Mutations in a minibinder against an Activator of Hsp90 ATPase homologue 1/2-like protein

The target was the Activator of Hsp90 ATPase homologue 1/2-like C-terminal domain-containing protein from Salinimonas.

Target sequence: MQELSLHHTFAMPVNRLYSCFCKTELLVQWFAGSQMRLKKIVMNLQKGAEFEMEFESEADQTVERYSGQIAEIYANEEIIFTLKANDEHETSVDVRFEQDGDNHSELHLTHSGLSSPAMLEKTARLWHERFARLEKLPEVKR

Starting binder sequence: MKEPTFVVIKRPKSPEDNAFLSDIAIVLGDEEAFEELSPEEQEIVKSMKVGEVVENDDYEYVLYEINQ

The two are predicted to dock like this:
């Protein structure tokens, strides 16, 4: 079992960073990696709620299906959820948010239960791609 | 460069009345994803324009344009 720890700084207040995870109209804009495109998200950001996501690979059109459950949620502070890709082992993600001055925030992510070093490297790359997109989100139109 | 992607989001209007009702975000033109919607809902979504809001008693539907 492998565990990934990431840290990333964003030029936005912590409440906006948190909103990118909990508002579906924001989440759809950044969660897919650069090689994937969104097909569907079913989600309710409440403790105990289950969620599903589907993405299509741009390279070969294969579909990746994700499912999970919200384990804990603390507004503007922390979200803990499980995440299972296709038929792989269930993993756990702990996302922590911290204010860093007036217009900056930090995200600390721990992704545990990864099955191999190869999965750890793939997962790290995917999270970095996601955060690069999140950094560039325009203001929400509506 | 990718073409814009259009996503409809169906969200509950009164979530406190229905435990664990979910938001559903669906990319337009994805036939498999549209199976999450009833045939009536599919007809509504096919006629929507970006920024348009359609409501019924339980749900709100909004069409978004996103960059992927």

All structures, and all gains, losses and unchanged outcomes in binding, were computational estimates rather than measurements.

(1) Mutating binder Thr5 to Gln, Asn18 to Met and Ile24 to Leu probably left the binder holding the target more tightly. In the first strand, where Thr5 had made no lasting contact, Gln5 lay against target Arg37 and Leu38 and hydrogen-bonded to the Leu38 backbone, a bond that binder Gln68 gave up. Binder Val7 also came to rest on target Leu38. Met18, in the first helix, gained backbone hydrogen bonds to target Asn44 and Gln46, while the side chain at 24, in the second strand, shifted from target Val42 to Lys40. The longer reach of glutamine may have helped, but no mutation could be credited alone. This variant became the working design.

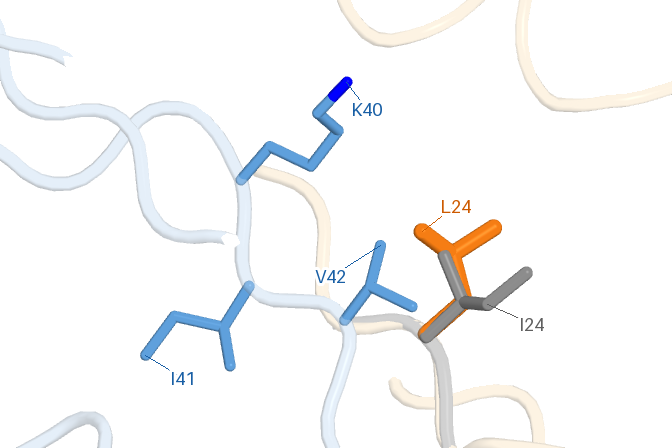
Binder Ile24 to Leu beside target Lys40, Ile41 and Val42, with the old side chain in gray, the new one in orange and target residues in blue. Only one of the repeated predictions is pictured each time, with dashes for its possible hydrogen bonds; only those that persist from model to model count as bonds in the text.

(2) Changing Gln5 to Leu, Phe20 to Ile and Glu36 to Arg was likely, relative to the working design, to be highly detrimental to binding. The variant could not be placed reliably on the target. Leucine lacked the amide with which Gln5 had bonded to target Leu38, and arginine put a positive charge where Glu36, in the second helix, had formed a salt bridge with target Lys40. Either could have contributed, whereas Phe20 had only grazed target Asn44. The variant was discarded.

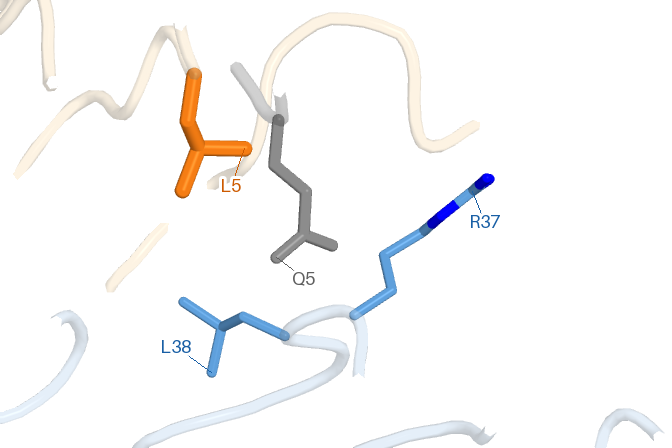
Binder Gln5 to Leu, with target Arg37 and Leu38.

(3) With Val27 to Asn, predicted binding improved. This second-strand residue kept its main-chain pairing with target Lys39, but now leaned on target Leu38 instead of Lys39 and hydrogen-bonded to the Leu38 backbone. A short amide apparently satisfied a backbone group that valine's side chain could not. The gain came even though binder Gln5 lost its packing against target Leu38 and binder Asp23 lost its contacts with target Thr24. Asn27 was carried forward.

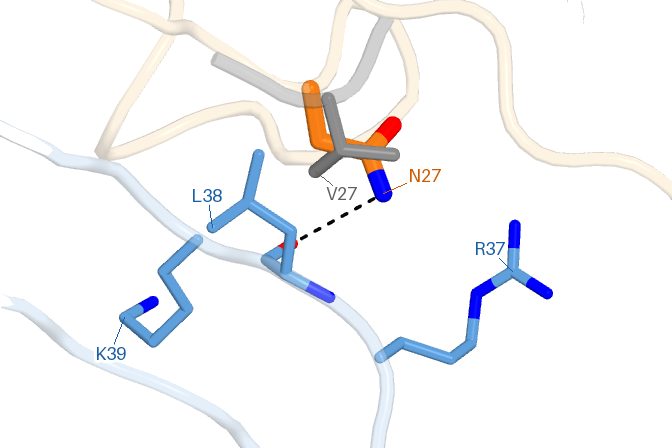
Binder Val27 to Asn, with target Arg37, Leu38 and Lys39.

(4) Mutating Lys2 to His, Asn27 to Tyr and Asp30 to Trp probably made the binder grip much less tightly. His2 lost the hydrogen bonds that Lys2 had made to the backbone of target Ser34 and Met36. Tyr27 kept the main-chain pairing but bonded to target Arg37 instead of Leu38, and binder Gln5 also lost its Leu38 bond. Trp30, in a loop, bonded to the target Leu38 backbone and lay against Lys39 and Glu56, but gave up the salt bridge from Asp30 to Lys39. The aromatic contacts seemed a poor exchange for these polar ones, and the working design was unchanged.

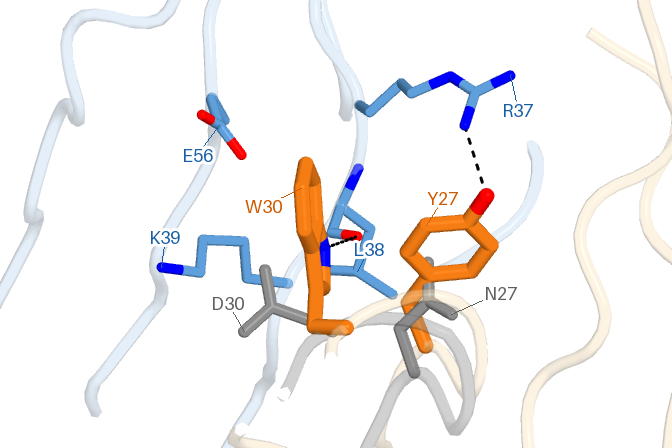
Binder Asp30 to Trp and Asn27 to Tyr, with target Arg37, Leu38, Lys39 and Glu56.

(5) The combination of Gln5 to Tyr, Ile9 to Lys and Tyr64 to Arg was likely to be very unfavorable for binding. Tyr5 touched target Leu38 without the backbone hydrogen bond. Lys9, in the first strand, traded packing against target Thr24 and Glu25 for a salt bridge to Glu25, while binder Arg11 lost its own bridge to that residue. Arg64, in the fourth strand, no longer contacted Glu25. Added positive charge near this target helix apparently did not offset the losses, and none of the mutations was kept.

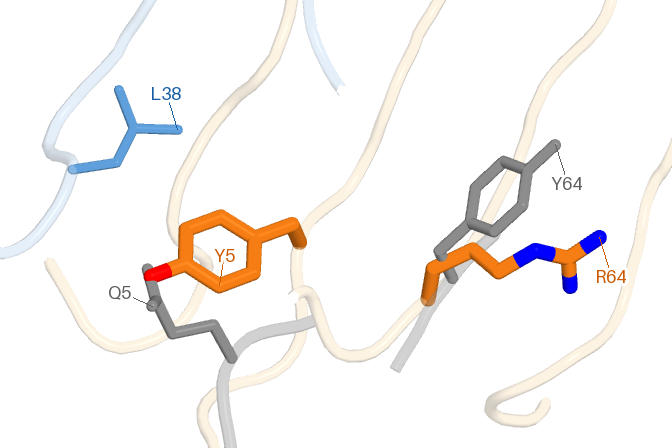
Binder Gln5 to Tyr and Tyr64 to Arg, with target Leu38 and the old binder laid onto the new pose.

(6) With Ala25 to Glu, predicted binding weakened sharply, and no dependable bound arrangement emerged. Ala25 sat in the middle of the second strand, paired through its backbone with target Ile41. A larger, charged side chain presumably fitted badly in this space, near target Leu38, Ile41 and the acidic Glu25. Alanine was retained.

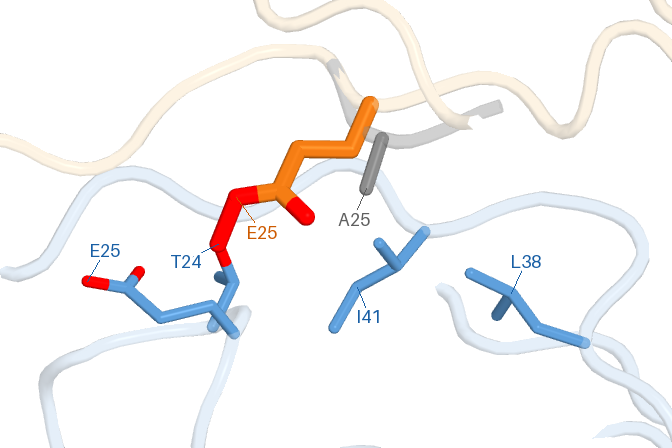
Binder Ala25 to Glu, with target Thr24, Glu25, Leu38 and Ile41.

(7) Mutating Gln5 to Arg, Glu32 to Met, Ala33 to Gly and Ile66 to Val probably loosened binding greatly. The position of the binder on the target became uncertain, so only the former contacts offered clues. Gln5 had bonded to target Leu38, Glu32 had formed a salt bridge with target Lys39, Ala33 had rested against that lysine, and Ile66 had covered target Val28 and Gln29. Glycine might also have destabilized the second helix. The cause could not be isolated, and the variant was dropped.

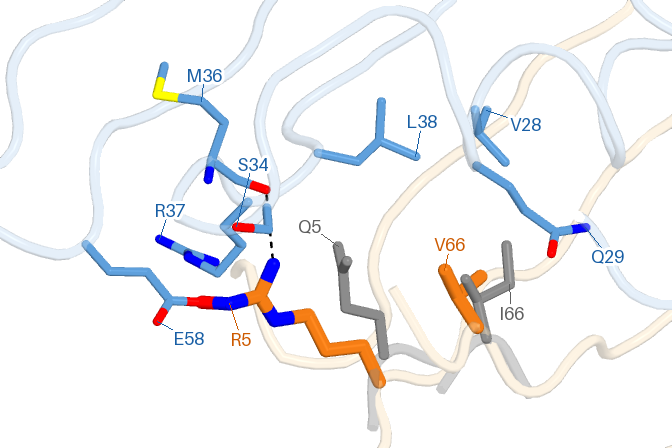
Binder Gln5 to Arg and Ile66 to Val, with target residues including Val28, Gln29, Arg37 and Leu38.

(8) Changing Pro4 to Ala, Gln5 to Met, Ser22 to Leu and Glu36 to Gly was likely to be detrimental to binding. Met5 lay against target Leu38 without a hydrogen bond, Gly36 lost the salt bridge to target Lys40, and Ala4 lost a faint contact with target Arg37. Loop residue 22 moved from target Met43 to Val42 and Asn44, while binder Met18 lost its backbone bond to Asn44. The missing polar contacts plausibly outweighed the new packing, and the working design stood.

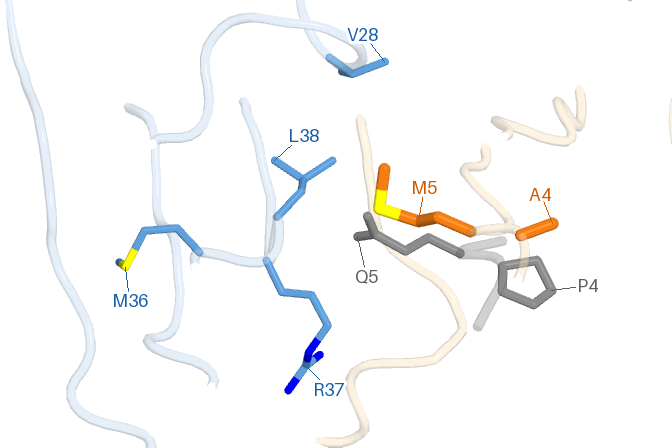
Binder Gln5 to Met and Pro4 to Ala, with target Val28, Met36, Arg37 and Leu38.

(9) With Ala25 to Leu, modelled binding weakened. Leucine preserved the main-chain pairing and added contact with target Thr24 and Ile41, but binder Ile9 lost contact with target Thr24, and binder Lys2 its packing against target Ser34. Together with the glutamate result, this suggested that the site had little room, although it tolerated nonpolar bulk better than charge. The mutation was not adopted.

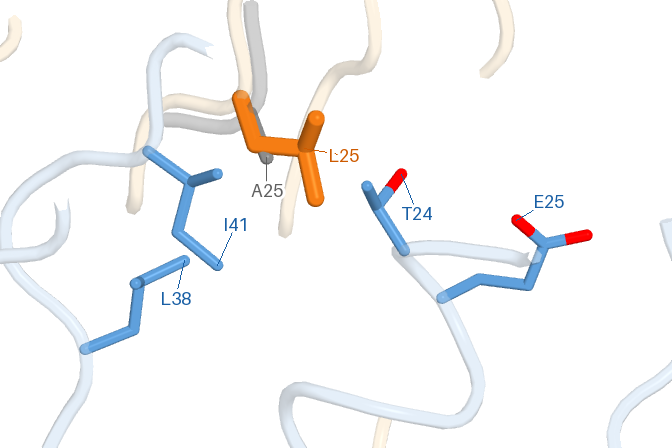
Binder Ala25 to Leu, with target Thr24, Glu25, Leu38 and Ile41.

(10) Mutating Glu3 to Pro, Gln5 to Met and Asn27 to Ser probably left the binder less tightly bound. Pro3 lost a backbone hydrogen bond to target Arg37. Met5 and Ser27 both touched target Leu38, and Ser27 still paired with target Lys39, but neither bonded to the Leu38 backbone. Methionine had no donor group, and serine was perhaps too short. The variant was set aside.

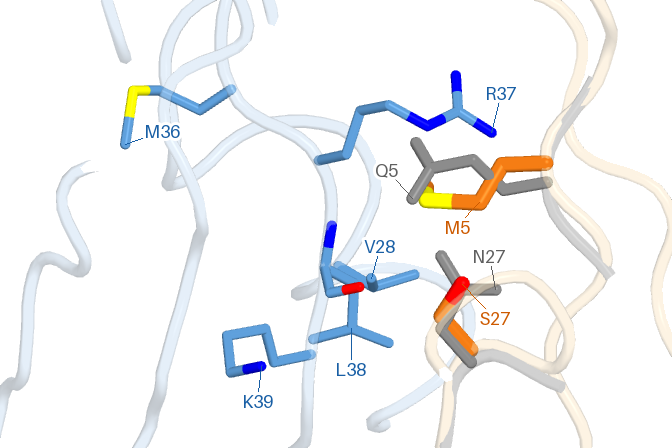
Binder Asn27 to Ser and Gln5 to Met, with target residues including Arg37, Leu38 and Lys39.

(11) Val62 to Ile was likely to be about neutral for binding. Valine, in the fourth strand, had made no persistent target contact, and isoleucine only brushed target Arg142. The position seemed too peripheral for the extra carbon to matter, and Val62 stayed.

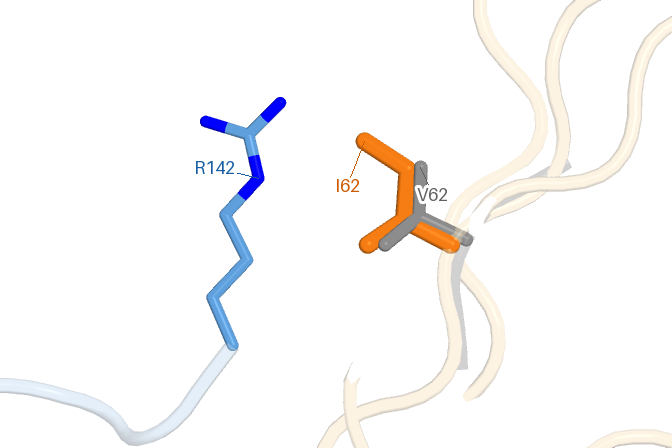
Binder Val62 to Ile, with target Arg142.

(12) With Glu3 to Pro, Leu21 to Glu, Ser22 to Gly and Ala33 to Glu, predicted binding improved. Glu33, in the second helix, lay against target Lys40 as well as Lys39, a plausible setting for an acid despite the nearby target Glu54. Binder Lys2 gained a salt bridge to target Glu58. Glu21 and Gly22 touched the target only lightly, and a backbone bond to target Asn44 passed from binder residue 21 to Ala19. Losses included the bond from residue 3 to target Arg37 and the bridge from binder Arg11 to target Glu25. No single mutation could be credited, and all four entered the working design.

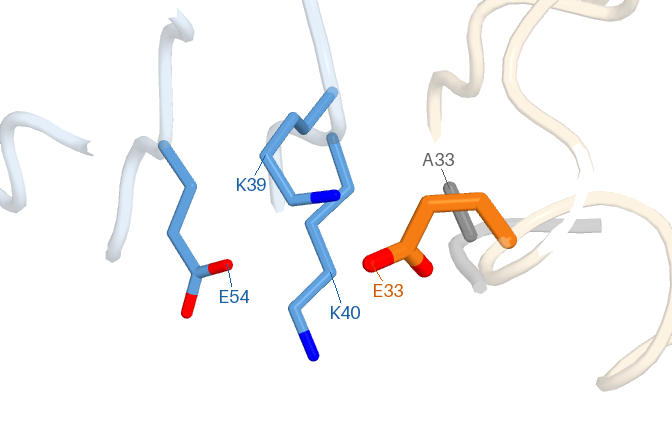
Binder Ala33 to Glu, with target Lys39, Lys40 and Glu54.

(13) Tyr64 to Gln probably reduced the tightness of binding. The tyrosine had rested against target Glu25, whereas glutamine contacted target Gln29, which binder Ile66 no longer touched. Salt bridges from binder Arg11 to target Glu25 and from binder Glu33 to target Lys40 appeared but did not compensate. The broad ring seemed to cover this helix better, and Tyr64 was kept.

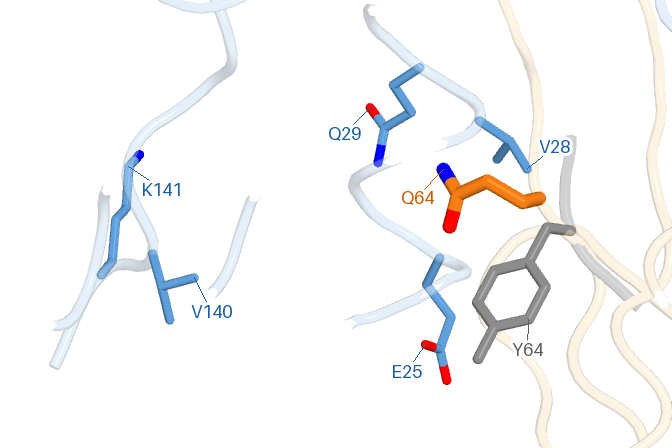
Binder Tyr64 to Gln, with target residues including Glu25, Val28 and Gln29.

(14) Ile9 to Val was likely to have little effect on binding. Isoleucine had lain against target Thr24 and Glu25, while the shorter valine only grazed Thr24. That extra packing apparently contributed little. The working design retained Ile9.

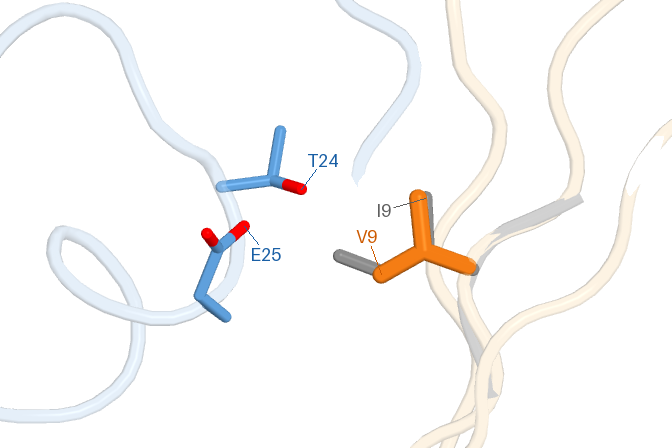
Binder Ile9 to Val, with target Thr24 and Glu25.

(15) With Phe20 to Ala, Ile26 to Val and Tyr64 to Ile, computed binding weakened greatly. Ala20 lost a slight contact with target Asn44, and Val26 lost slight contacts with target Leu38, Lys39 and Lys40, while Ile64 still touched target Glu25. Binder Lys2 lost its bond to target Met36, binder Ile66 left target Gln29, and binder Asp23 approached the like-charged target Glu25. These shifts did not clearly explain so large a drop, and the smaller side chains may also have loosened the binder's own fold. The variant was rejected.

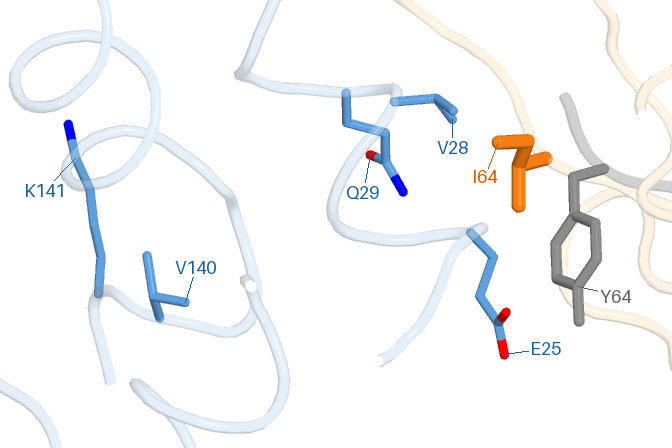
Binder Tyr64 to Ile, with target Glu25, Val28, Gln29, Val140 and Lys141.

(16) Tyr64 to Ile alone probably left the binder attached less tightly. Isoleucine kept the contact with target Glu25, and the salt bridges seen with Gln64 appeared again, so the contacts did not explain the decline. Its smaller size compared with variant 15 suggested that Ala20, Val26 or both had added to the loss there. Tyr64 remained.

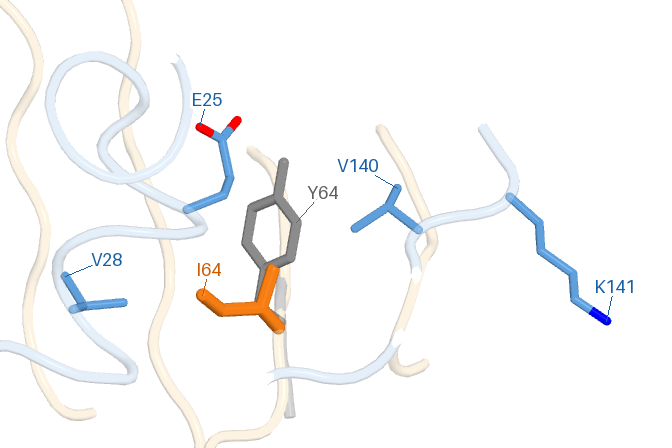
Binder Tyr64 to Ile, with target Glu25, Val28, Val140 and Lys141.

(17) Asn27 to Leu was likely to be strongly detrimental to binding. Leucine lay against target Leu38 and Lys39 but lost both the hydrogen bond to the Leu38 backbone and the main-chain pairing with Lys39. Binder Lys2 also lost its bridge to target Glu58. In line with the valine, tyrosine and serine versions, this suggested that the site favored a short amide able to reach the Leu38 backbone. Asn27 was retained.

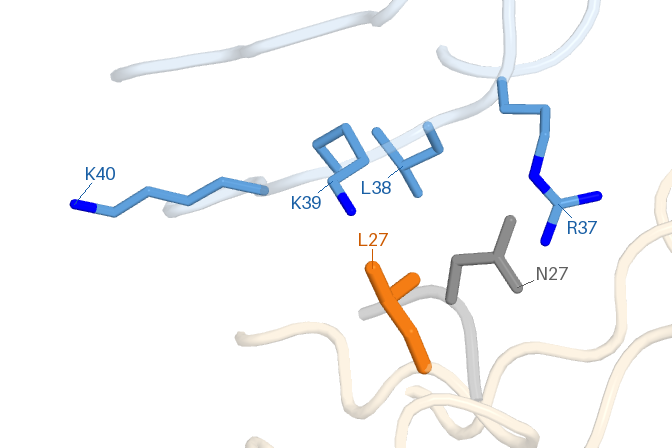
Binder Asn27 to Leu, with target Arg37, Leu38, Lys39 and Lys40.

(18) With Ile9 to Val, Glu31 to Pro and Tyr64 to Ile, predicted binding held roughly steady. Val9 contacted target Thr24 and Glu25, Ile64 contacted Glu25, and residue 31 stayed clear of the target. Binder Arg11 regained its bridge to target Glu25, while binder Lys2 lost its bond to target Met36. Since Ile64 alone had been unfavorable, its partners apparently offset it, perhaps because proline suited the start of the second helix. The working design did not change.

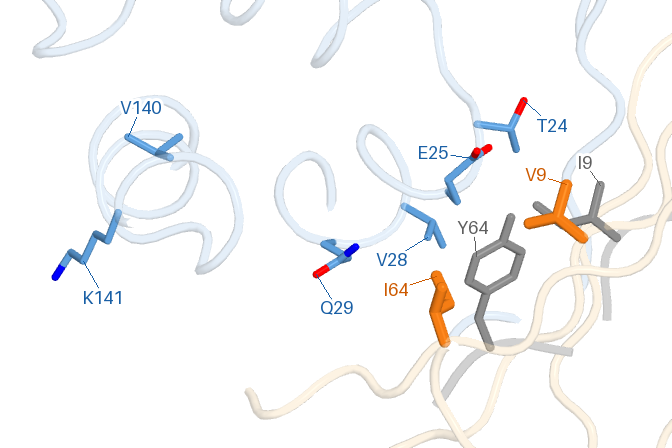
Binder Ile9 to Val and Tyr64 to Ile, with target residues including Thr24, Glu25, Val28 and Gln29.

(19) Mutating Gln5 to Lys, Gly22 to Ala, Asp23 to Ser and Ile26 to Leu probably left binding far weaker. No trustworthy complex was obtained. Lys5 replaced the amide that had bonded to target Leu38 with a positive charge beside target Arg37. The other mutations lay in or just before the second strand, where Asp23 had paired with target Met43, and might have disturbed that pairing. Their effects could not be separated, and none was kept.

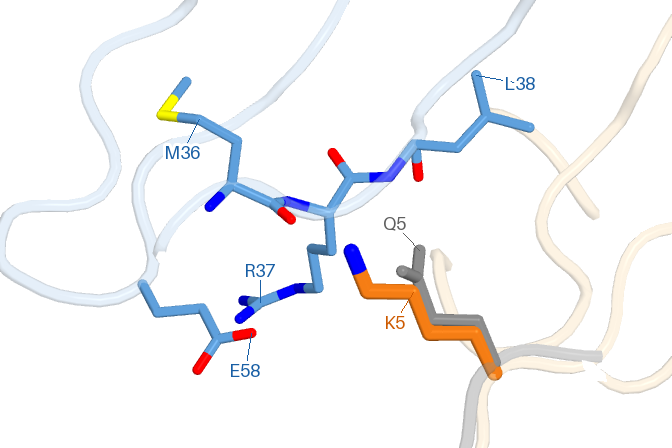
Binder Gln5 to Lys, with target Met36, Arg37, Leu38 and Glu58 and the variant laid onto the earlier design's pose.

The best design overall was variant 12, which combined the mutations of variants 1, 3 and 12. It was predicted to bind far better than the starting binder, and its interface was modelled with confidence.

Final binder sequence: MKPPQFVVIKRPKSPEDMAFEGDLAINLGDEEEFEELSPEEQEIVKSMKVGEVVENDDYEYVLYEINQ

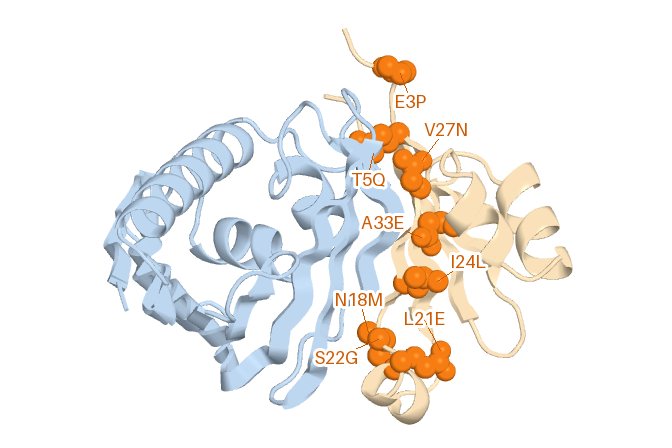
The whole final complex, with the target in pale blue, the binder in pale orange and side chains that differ from the start as orange spheres.

Overall, the predictions favored a binder strand paired along the target's exposed strand, with binder Asp23, Ala25 and Asn27 bonded through their backbones to target Met43, Ile41 and Lys39. The clearest side-chain preferences were a small residue at 25, where leucine and glutamate were unfavorable, and asparagine at 27, bonded to the target Leu38 backbone, where valine and leucine did less well. Gln5 bonded to the same target residue, and every variant replacing it fared worse, although it was never mutated alone.

Around this strand, the favored design set acidic residues at binder 30, 32, 33 and 36 near target Lys39 and Lys40, and Lys2 against target Ser34, Met36 and Glu58. Evidence for these charges came only from combined mutations. Binder Ile9, Tyr64 and Ile66 covered the target helix from Thr24 to Gln29, with valine tolerated at 9 and tyrosine preferred over single replacements at 64. The predictions argued against crowding position 25 or trading the backbone-bonding amides for nonpolar contact and, less firmly, against removing the acids facing the target lysines or trimming Phe20 and Ile26.